A proline in a helix, with a methionine beside it and glutamates on either side, marks the site that this nanobody faces on antibiotic biosynthesis monooxygenase from Hahella. No experiment stands behind the structures or binding outcomes described here; all are computed predictions.

Target sequence: MIRIIIERYVDNSLEEHYETAAKRILQGAVQAPGFISGESLRDMQDSTHRVLLSTWATVQHWQQWHSSPQRHALMAELAPMLEREEKVTLLDHYD

Starting nanobody: DVQLQASGGGSVQAGGSLRLSCVASQNVAELMATGWYRQVPGSQRERVALIFNGEPEYAGSVEGRFTISRDNAKNSIYLQMNNLKPEDSAVYYCRALYKRSYWGQGTQVTVSS

A model of the two together, with the target as the first chain:
Amino acid sequence: MIRIIIERYVDNSLEEHYETAAKRILQGAVQAPGFISGESLRDMQDSTHRVLLSTWATVQHWQQWHSSPQRHALMAELAPMLEREEKVTLLDHYD
Amino acid sequence: DVQLQASGGGSVQAGGSLRLSCVASQNVAELMATGWYRQVPGSQRERVALIFNGEPEYAGSVEGRFTISRDNAKNSIYLQMNNLKPEDSAVYYCRALYKRSYWGQGTQVTVSS
Repeated sequence: MIRIIIERYVDNSLEEHYETAAKRILQGAVQAPGFISGESLRDMQDSTHRVLLSTWATVQHWQQWHSSPQRHALMAELAPMLEREEKVTLLDHYD
Repeated sequence: DVQLQASGGGSVQAGGSLRLSCVASQNVAELMATGWYRQVPGSQRERVALIFNGEPEYAGSVEGRFTISRDNAKNSIYLQMNNLKPEDSAVYYCRALYKRSYWGQGTQVTVSS
């Protein structure tokens, strides 16, 4: 199993629209092969900073979802609301 | 890139009206969102009105007094501001969402009591 961290920076004036679009992407991810779990989190010190934590069976399952036409189309609705490109970190277990 | 040119600011007495205009370099029908924000010195820029996927939205403080619209033939976005109050005094900025966010230059609105 691997962990994925996605960090996004969203203008607060677009919060409601961001959350609607982000929910659609998460709903797609939940149906994707190899998805295990996910959480949507807010940075308590920076209200523009949003963090998604997810767990996937393998890197290949994550890569298949991340590069999918479905995710690409959903991201096109979300990306204009970001202040910068999302940052994705792939993590494996240590120890 | 989307270029935005804002105009129509000025001075008016409370209860008066102004109409702000913003001309876009892109076809406004292709923009995900267009709208108006305002900023008082020392404060963050705040949303006033936004057309998001064709649907207008308003800040509670301006609802019923301000009307946002767009004219696709003129590539323009408008803010009709009626029953203006001193607390509406600010620099107003137009914004567009396309592939990213773009801002116009500000236009000053001053409402005297």

Numbering runs sequentially along each chain, without an antibody scheme. The proline is target P80, and binder M32 lies against it and target E77. Binder F52 covers target H17 and M81, while binder Y37, R47 and R95 hydrogen-bond to the target loop at S13.

## Step 1: CDR3

Q: Is the L97F, Y98I, K99D variant predicted to bind better than the starting design, worse, or the same?

A: Far worse. Binder L97 originally rests on target L14, while Y98 and K99 graze target P80. The variant has no reliable placement, so contacts cannot explain the loss.

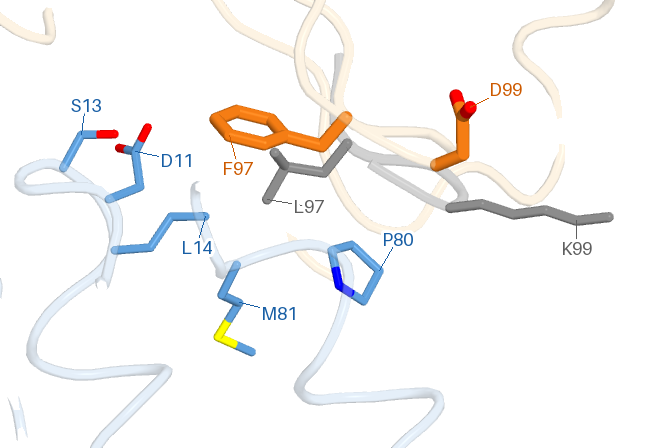
L97F and K99D, with old side chains gray, new ones orange, and target D11, S13, L14, P80 and M81 blue. Throughout, dashed lines are the polar contacts of just the one model drawn; the discussion ignores those that don't recur across predictions.

## Step 2: CDR2 and CDR3

Q: Do E57F and S101M leave the target bound more firmly in the prediction?

A: No, far less firmly, and the pose becomes uncertain. Binder E57 hydrogen-bonds to target H17, whereas S101 only brushes target P80. Phenylalanine cannot make that bond, a plausible cost, though neither mutation is tested alone.

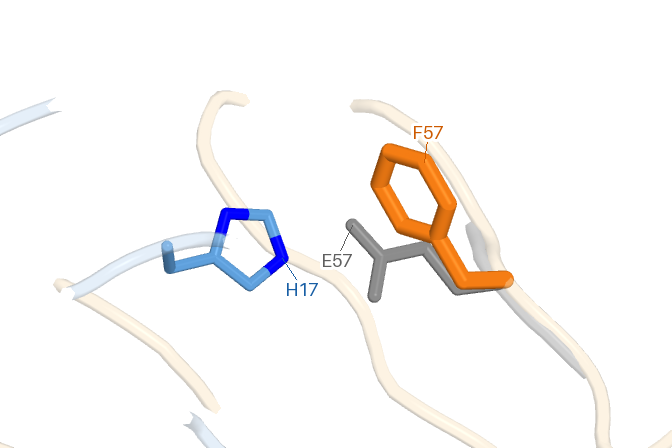
E57F beside target H17, laid onto the earlier design's pose.

## Step 3: CDR3

Q: What would you expect L97E, K99H and S101F to do to binding strength?

A: Probably weaken it greatly. No dependable complex emerges. Binder K99 and S101 start with only glancing contacts, but L97 meets target L14, and a charge against that hydrophobic side chain may be costly.

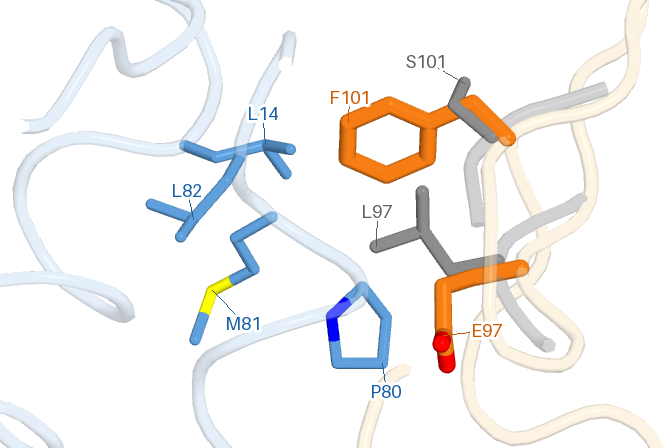
S101F and L97E on the earlier design's pose, with target L14, P80, M81 and L82.

## Step 4: CDR1 and CDR3

Q: True or false: L31F, M32L and K99R together would outperform the starting design in predicted binding.

A: True, and all three carry forward in the best design so far. Binder L32 lies against target E77 and P80 as methionine did, R99 skims target A79 and P80 as lysine did, and position 31 still makes no lasting contact. These unchanged contacts leave the gain unexplained.

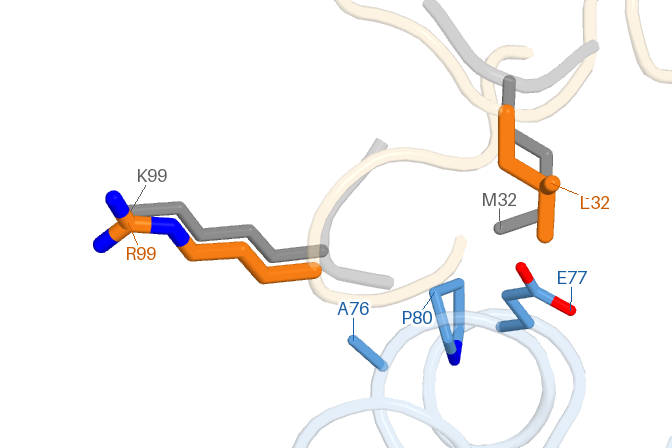
M32L and K99R with target A76, E77 and P80.

## Step 5: CDR3

Q: Do R99W and R100A make a better or a worse predicted binder than the best design so far?

A: A worse one. Both binder arginines lightly touch target P80, as do their replacements, though position 99 no longer reaches target A79. Removing positive charge near an acidic stretch of the target may account for the decline.

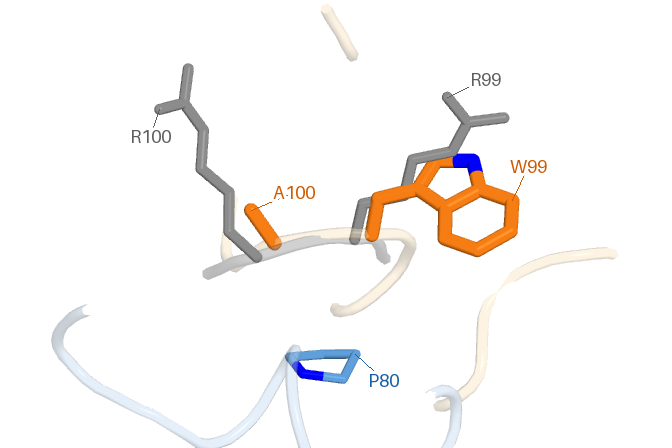
R99W and R100A near target P80.

## Step 6: CDR3

Q: Is modelled binding better, worse or the same with L97I, Y98W and R100V?

A: Far worse. Binder I97 keeps the contact with target L14, W98 still grazes target P80, and V100 loses arginine's faint touch on that proline. Such small shifts do not explain so large a drop.

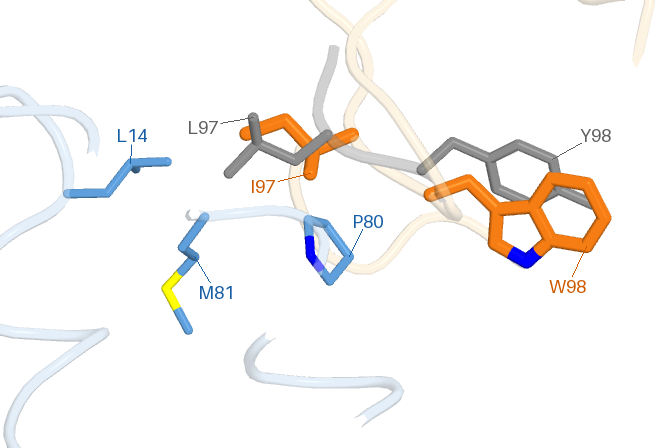
L97I and Y98W with target L14, P80 and M81.

## Step 7: CDR1 and CDR3

Q: Are A33G and R100I predicted to hold the target more firmly than the best design so far does?

A: Yes, more firmly, and both are kept. Where binder R100 only brushed target P80, I100 settles against target R84 and E85, perhaps using the nonpolar stems of their side chains. Binder L97 now also reaches target P80 and M81, and binder R95 gains a salt bridge to target E83. Position 33 has no steady contact before or after, but glycine could help the loops settle, so the credit cannot be divided.

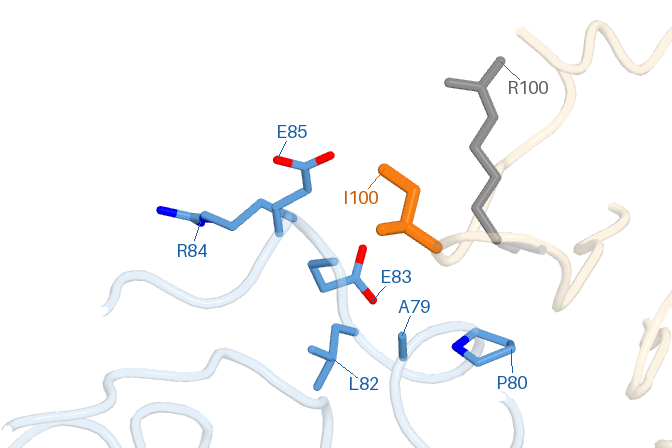
R100I with target A79, P80, L82, E83, R84 and E85.

## Step 8: CDR2

Q: What should L50Y, F52R and E57N be expected to do to binding, if anything?

A: Probably weaken it sharply, with no trustworthy pose. Beforehand, binder L50 skims target L14 and H17, F52 covers target H17 and M81, and E57 hydrogen-bonds to that histidine. Arginine may suit this partly nonpolar patch poorly, but its neighbours change too.

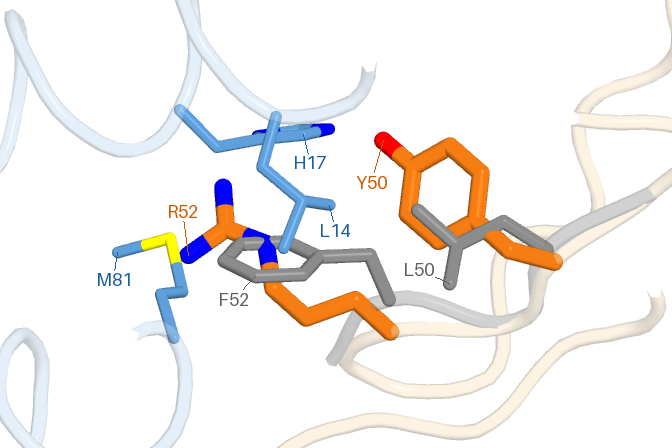
F52R and L50Y on the earlier design's pose, with target L14, H17 and M81.

## Step 9: CDR2 and CDR3

Q: True or false: the E57K, L97I, Y98S variant would outperform the best design so far.

A: False, it is predicted to underperform badly and cannot be placed with confidence. The mutations reverse the charge facing target H17, reshape the side chain lying on target L14, P80 and M81, and remove a ring that grazes P80. Any of these could contribute.

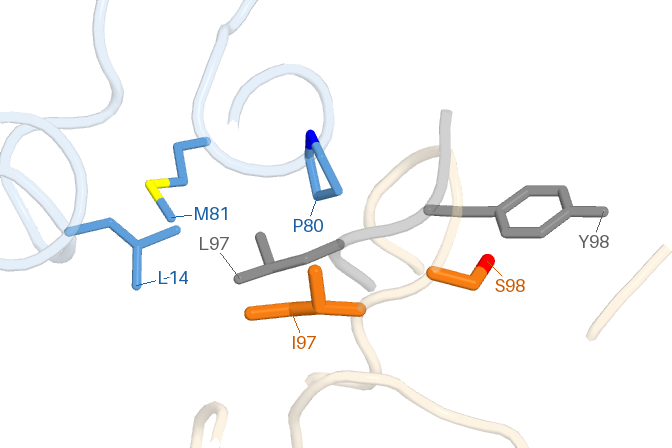
L97I and Y98S with target L14, P80 and M81.

## Step 10: CDR3

Q: Do Y98E and R99H turn this into a better or a worse binder?

A: A much worse one, by prediction. Both positions remain at the fringe near target P80, with binder E98 also brushing target A76. Elsewhere, binder R95 loses target L14 and its salt bridge to E83, and binder L97 loses target M81. A more negative loop may sit poorly beside the target's glutamates.

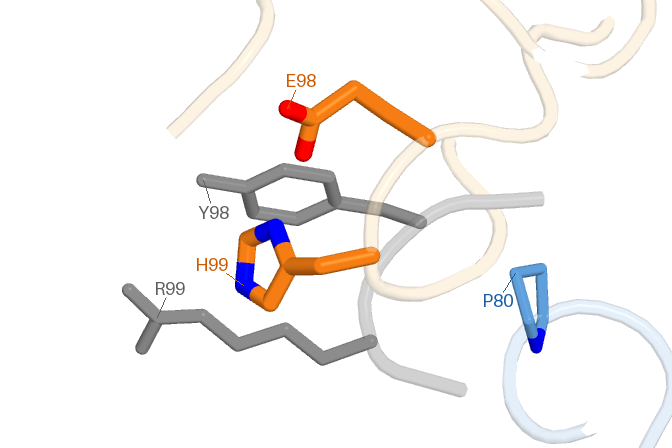
R99H and Y98E near target P80.

## Step 11: CDR2

Q: Is the F52K, E57F variant better, worse or the same for computed binding?

A: Far worse, and its position on the target is unresolved. The binder gives up both the ring covering target H17 and M81 and the carboxylate bonded to H17. As in step 8, the loss suggests that this histidine favors its existing partners.

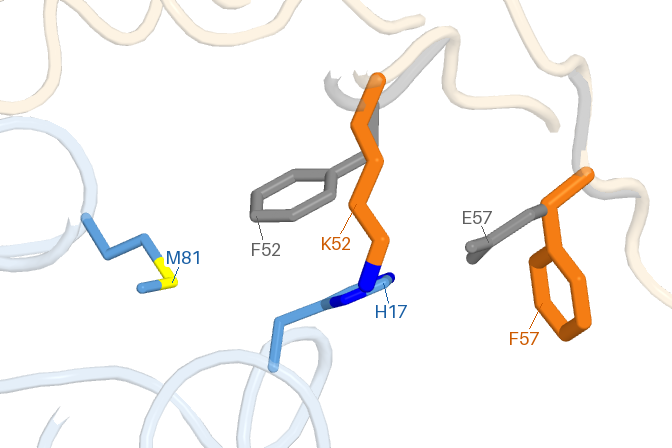
F52K and E57F on the earlier design's pose, with target H17 and M81.

## Step 12: CDR3

Q: Would R95H and S101Y leave the target bound more firmly?

A: No, far less firmly in the model. Binder R95 forms salt bridges with target D11 and E83, hydrogen-bonds to S13 and leans on L14; H95 makes no steady contact. Binder Y101 keeps serine's backbone hydrogen bonds to target P80 and L82 and adds packing against L14 and E83. Binder R45 gains a salt bridge to target D11, but binder R47, I100 and W103 lose contacts. Either mutation could drive this rearrangement.

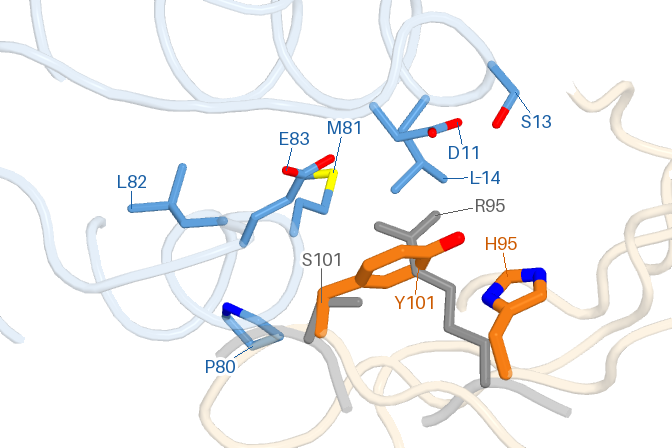
S101Y and R95H with target D11, S13, L14 and P80 through E83.

## Step 13: CDR2 and CDR3

Q: What would you expect N53K and R95L to do to binding strength?

A: Probably strengthen it, and both join the best design so far. Binder N53 has no steady contact, whereas K53 forms a salt bridge with target E77, despite the like charge of target R24 nearby. Binder L95 gives up arginine's salt bridges and hydrogen bond and merely grazes target L14.

Binder Y37 and R47 lose their hydrogen bonds to target S13, while binder Y37, Q44 and I100 gain packing on target L14, N12 and E83 respectively. The arginine's network thus appears dispensable here, so its loss alone may not explain step 12.

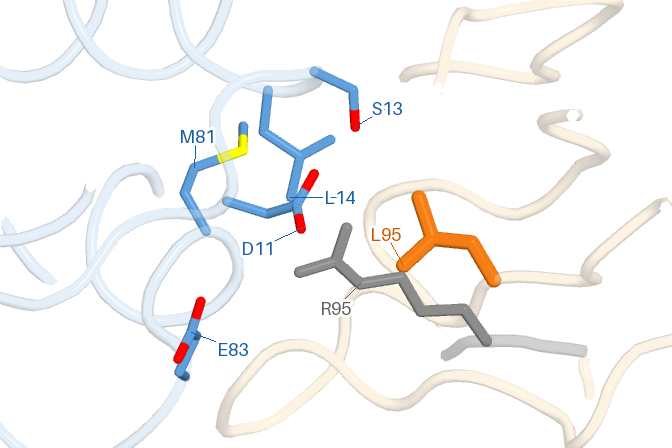
R95L with target D11, S13, L14, M81 and E83.

## Step 14: CDR3

Q: True or false: adding Y98W and R99E would beat the best design so far in predicted binding.

A: False, the variant would underperform. Both positions keep their light touch around target P80. Binder Y37 and W103 leave target L14 and binder Q44 leaves target N12, while binder S101 and W103 gain hydrogen bonds to target D11. As in step 10, added negative charge may be unwelcome.

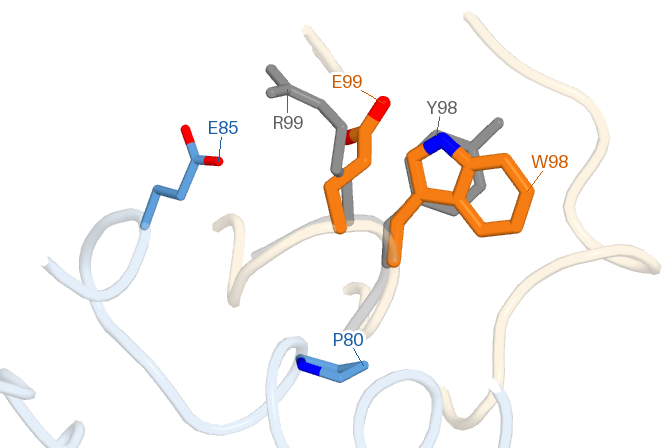
R99E and Y98W with target P80 and E85.

## Step 15: CDR2 and CDR3

Q: Do F52H, Y98W and I100Q give a better or a worse predicted binder?

A: A far worse one, without a credible pose. Binder Y98 only skims target P80, but F52 lies on target H17 and M81, and I100 on target E83 and R84. Making both of those side chains more polar plausibly undermines their packing.

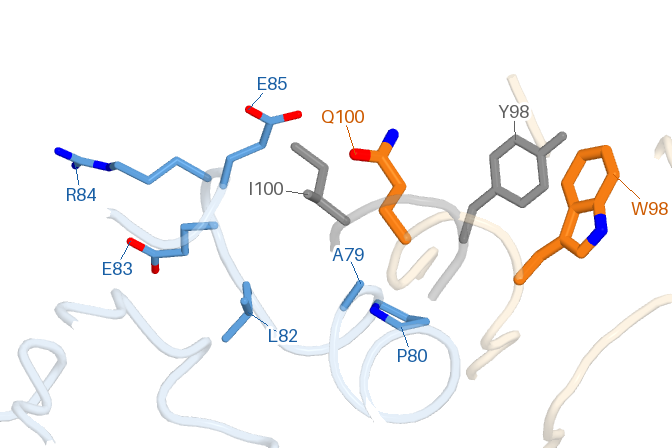
I100Q and Y98W with target A79, P80 and L82 through E85.

## Step 16: CDR1 and CDR2

Q: With L32Y and K53R, is predicted binding better, worse or the same?

A: Worse. Binder Y32 meets target E77 and P80 just as leucine does, and binder R53 keeps both the salt bridge to target E77 and the closeness to target R24. The contacts offer no explanation, though the larger side chains may fit less well.

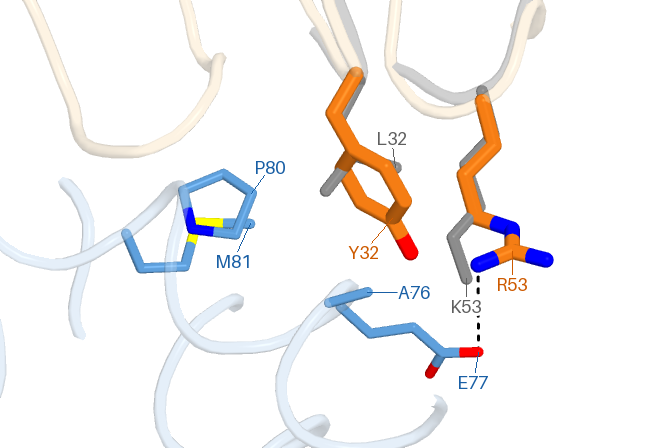
L32Y and K53R with target A76, E77, P80 and M81.

## Step 17: CDR1 and CDR3

Q: Are L32M and S101W expected to leave the target more firmly bound?

A: No, far less firmly, with no reliable placement. Binder L32 rests on target E77 and P80, as methionine does in the starting design, so suspicion leans toward S101W. Tryptophan removes the hydroxyl bonded to the backbone of target L82 and may disturb the neighbouring backbone pairing, although tyrosine preserves that pairing in step 12.

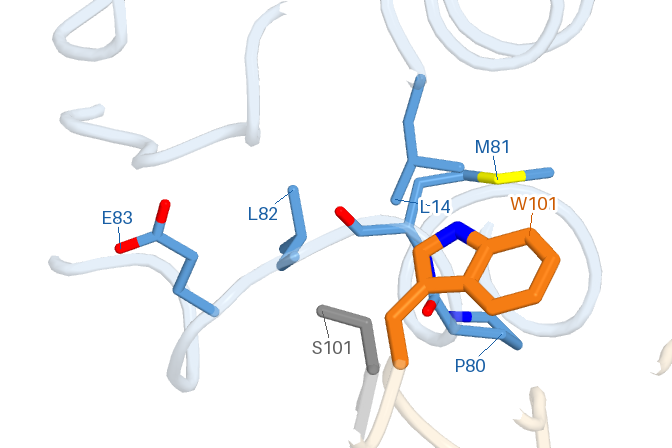
S101W on the earlier design's pose, with target L14 and P80 through E83.

## The resulting design

The best design overall comes from step 13. It carries L31F, M32L, A33G, N53K, R95L, K99R and R100I, has a confidently modelled interface, and is predicted to bind far better than the start.

Final sequence: DVQLQASGGGSVQAGGSLRLSCVASQNVAEFLGTGWYRQVPGSQRERVALIFKGEPEYAGSVEGRFTISRDNAKNSIYLQMNNLKPEDSAVYYCLALYRISYWGQGTQVTVSS

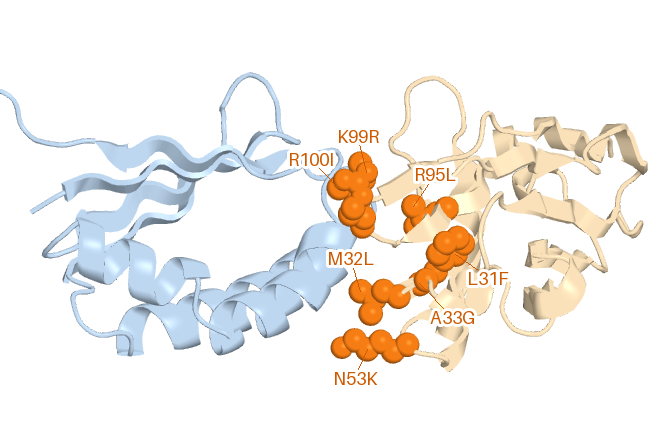
The whole final complex, target pale blue and binder pale orange, with side chains that differ from the start as orange spheres.

## What this target wants

The predictions favor hydrophobic side chains around target P80 and M81: leucines at binder positions 32 and 97, phenylalanine at 52, and isoleucine at 100 against target E83 and R84. In the framework, binder Y37 and W103 cover target L14, and binder Q44 meets target N12.

Polar partners complete the modelled interface. Binder E57 hydrogen-bonds to target H17, binder K53 and R45 form salt bridges with target E77 and D11 respectively, and the small binder S101 pairs with the backbone of target P80 and L82. Binder position 95 can be leucine, at least alongside K53.

The predictions disfavor variants that replace binder F52, E57 or L97, put acidic residues at 97 to 99, enlarge S101, or combine tyrosine at 32 with arginine at 53. Because every step changes several residues together, these preferences are inferences from combinations.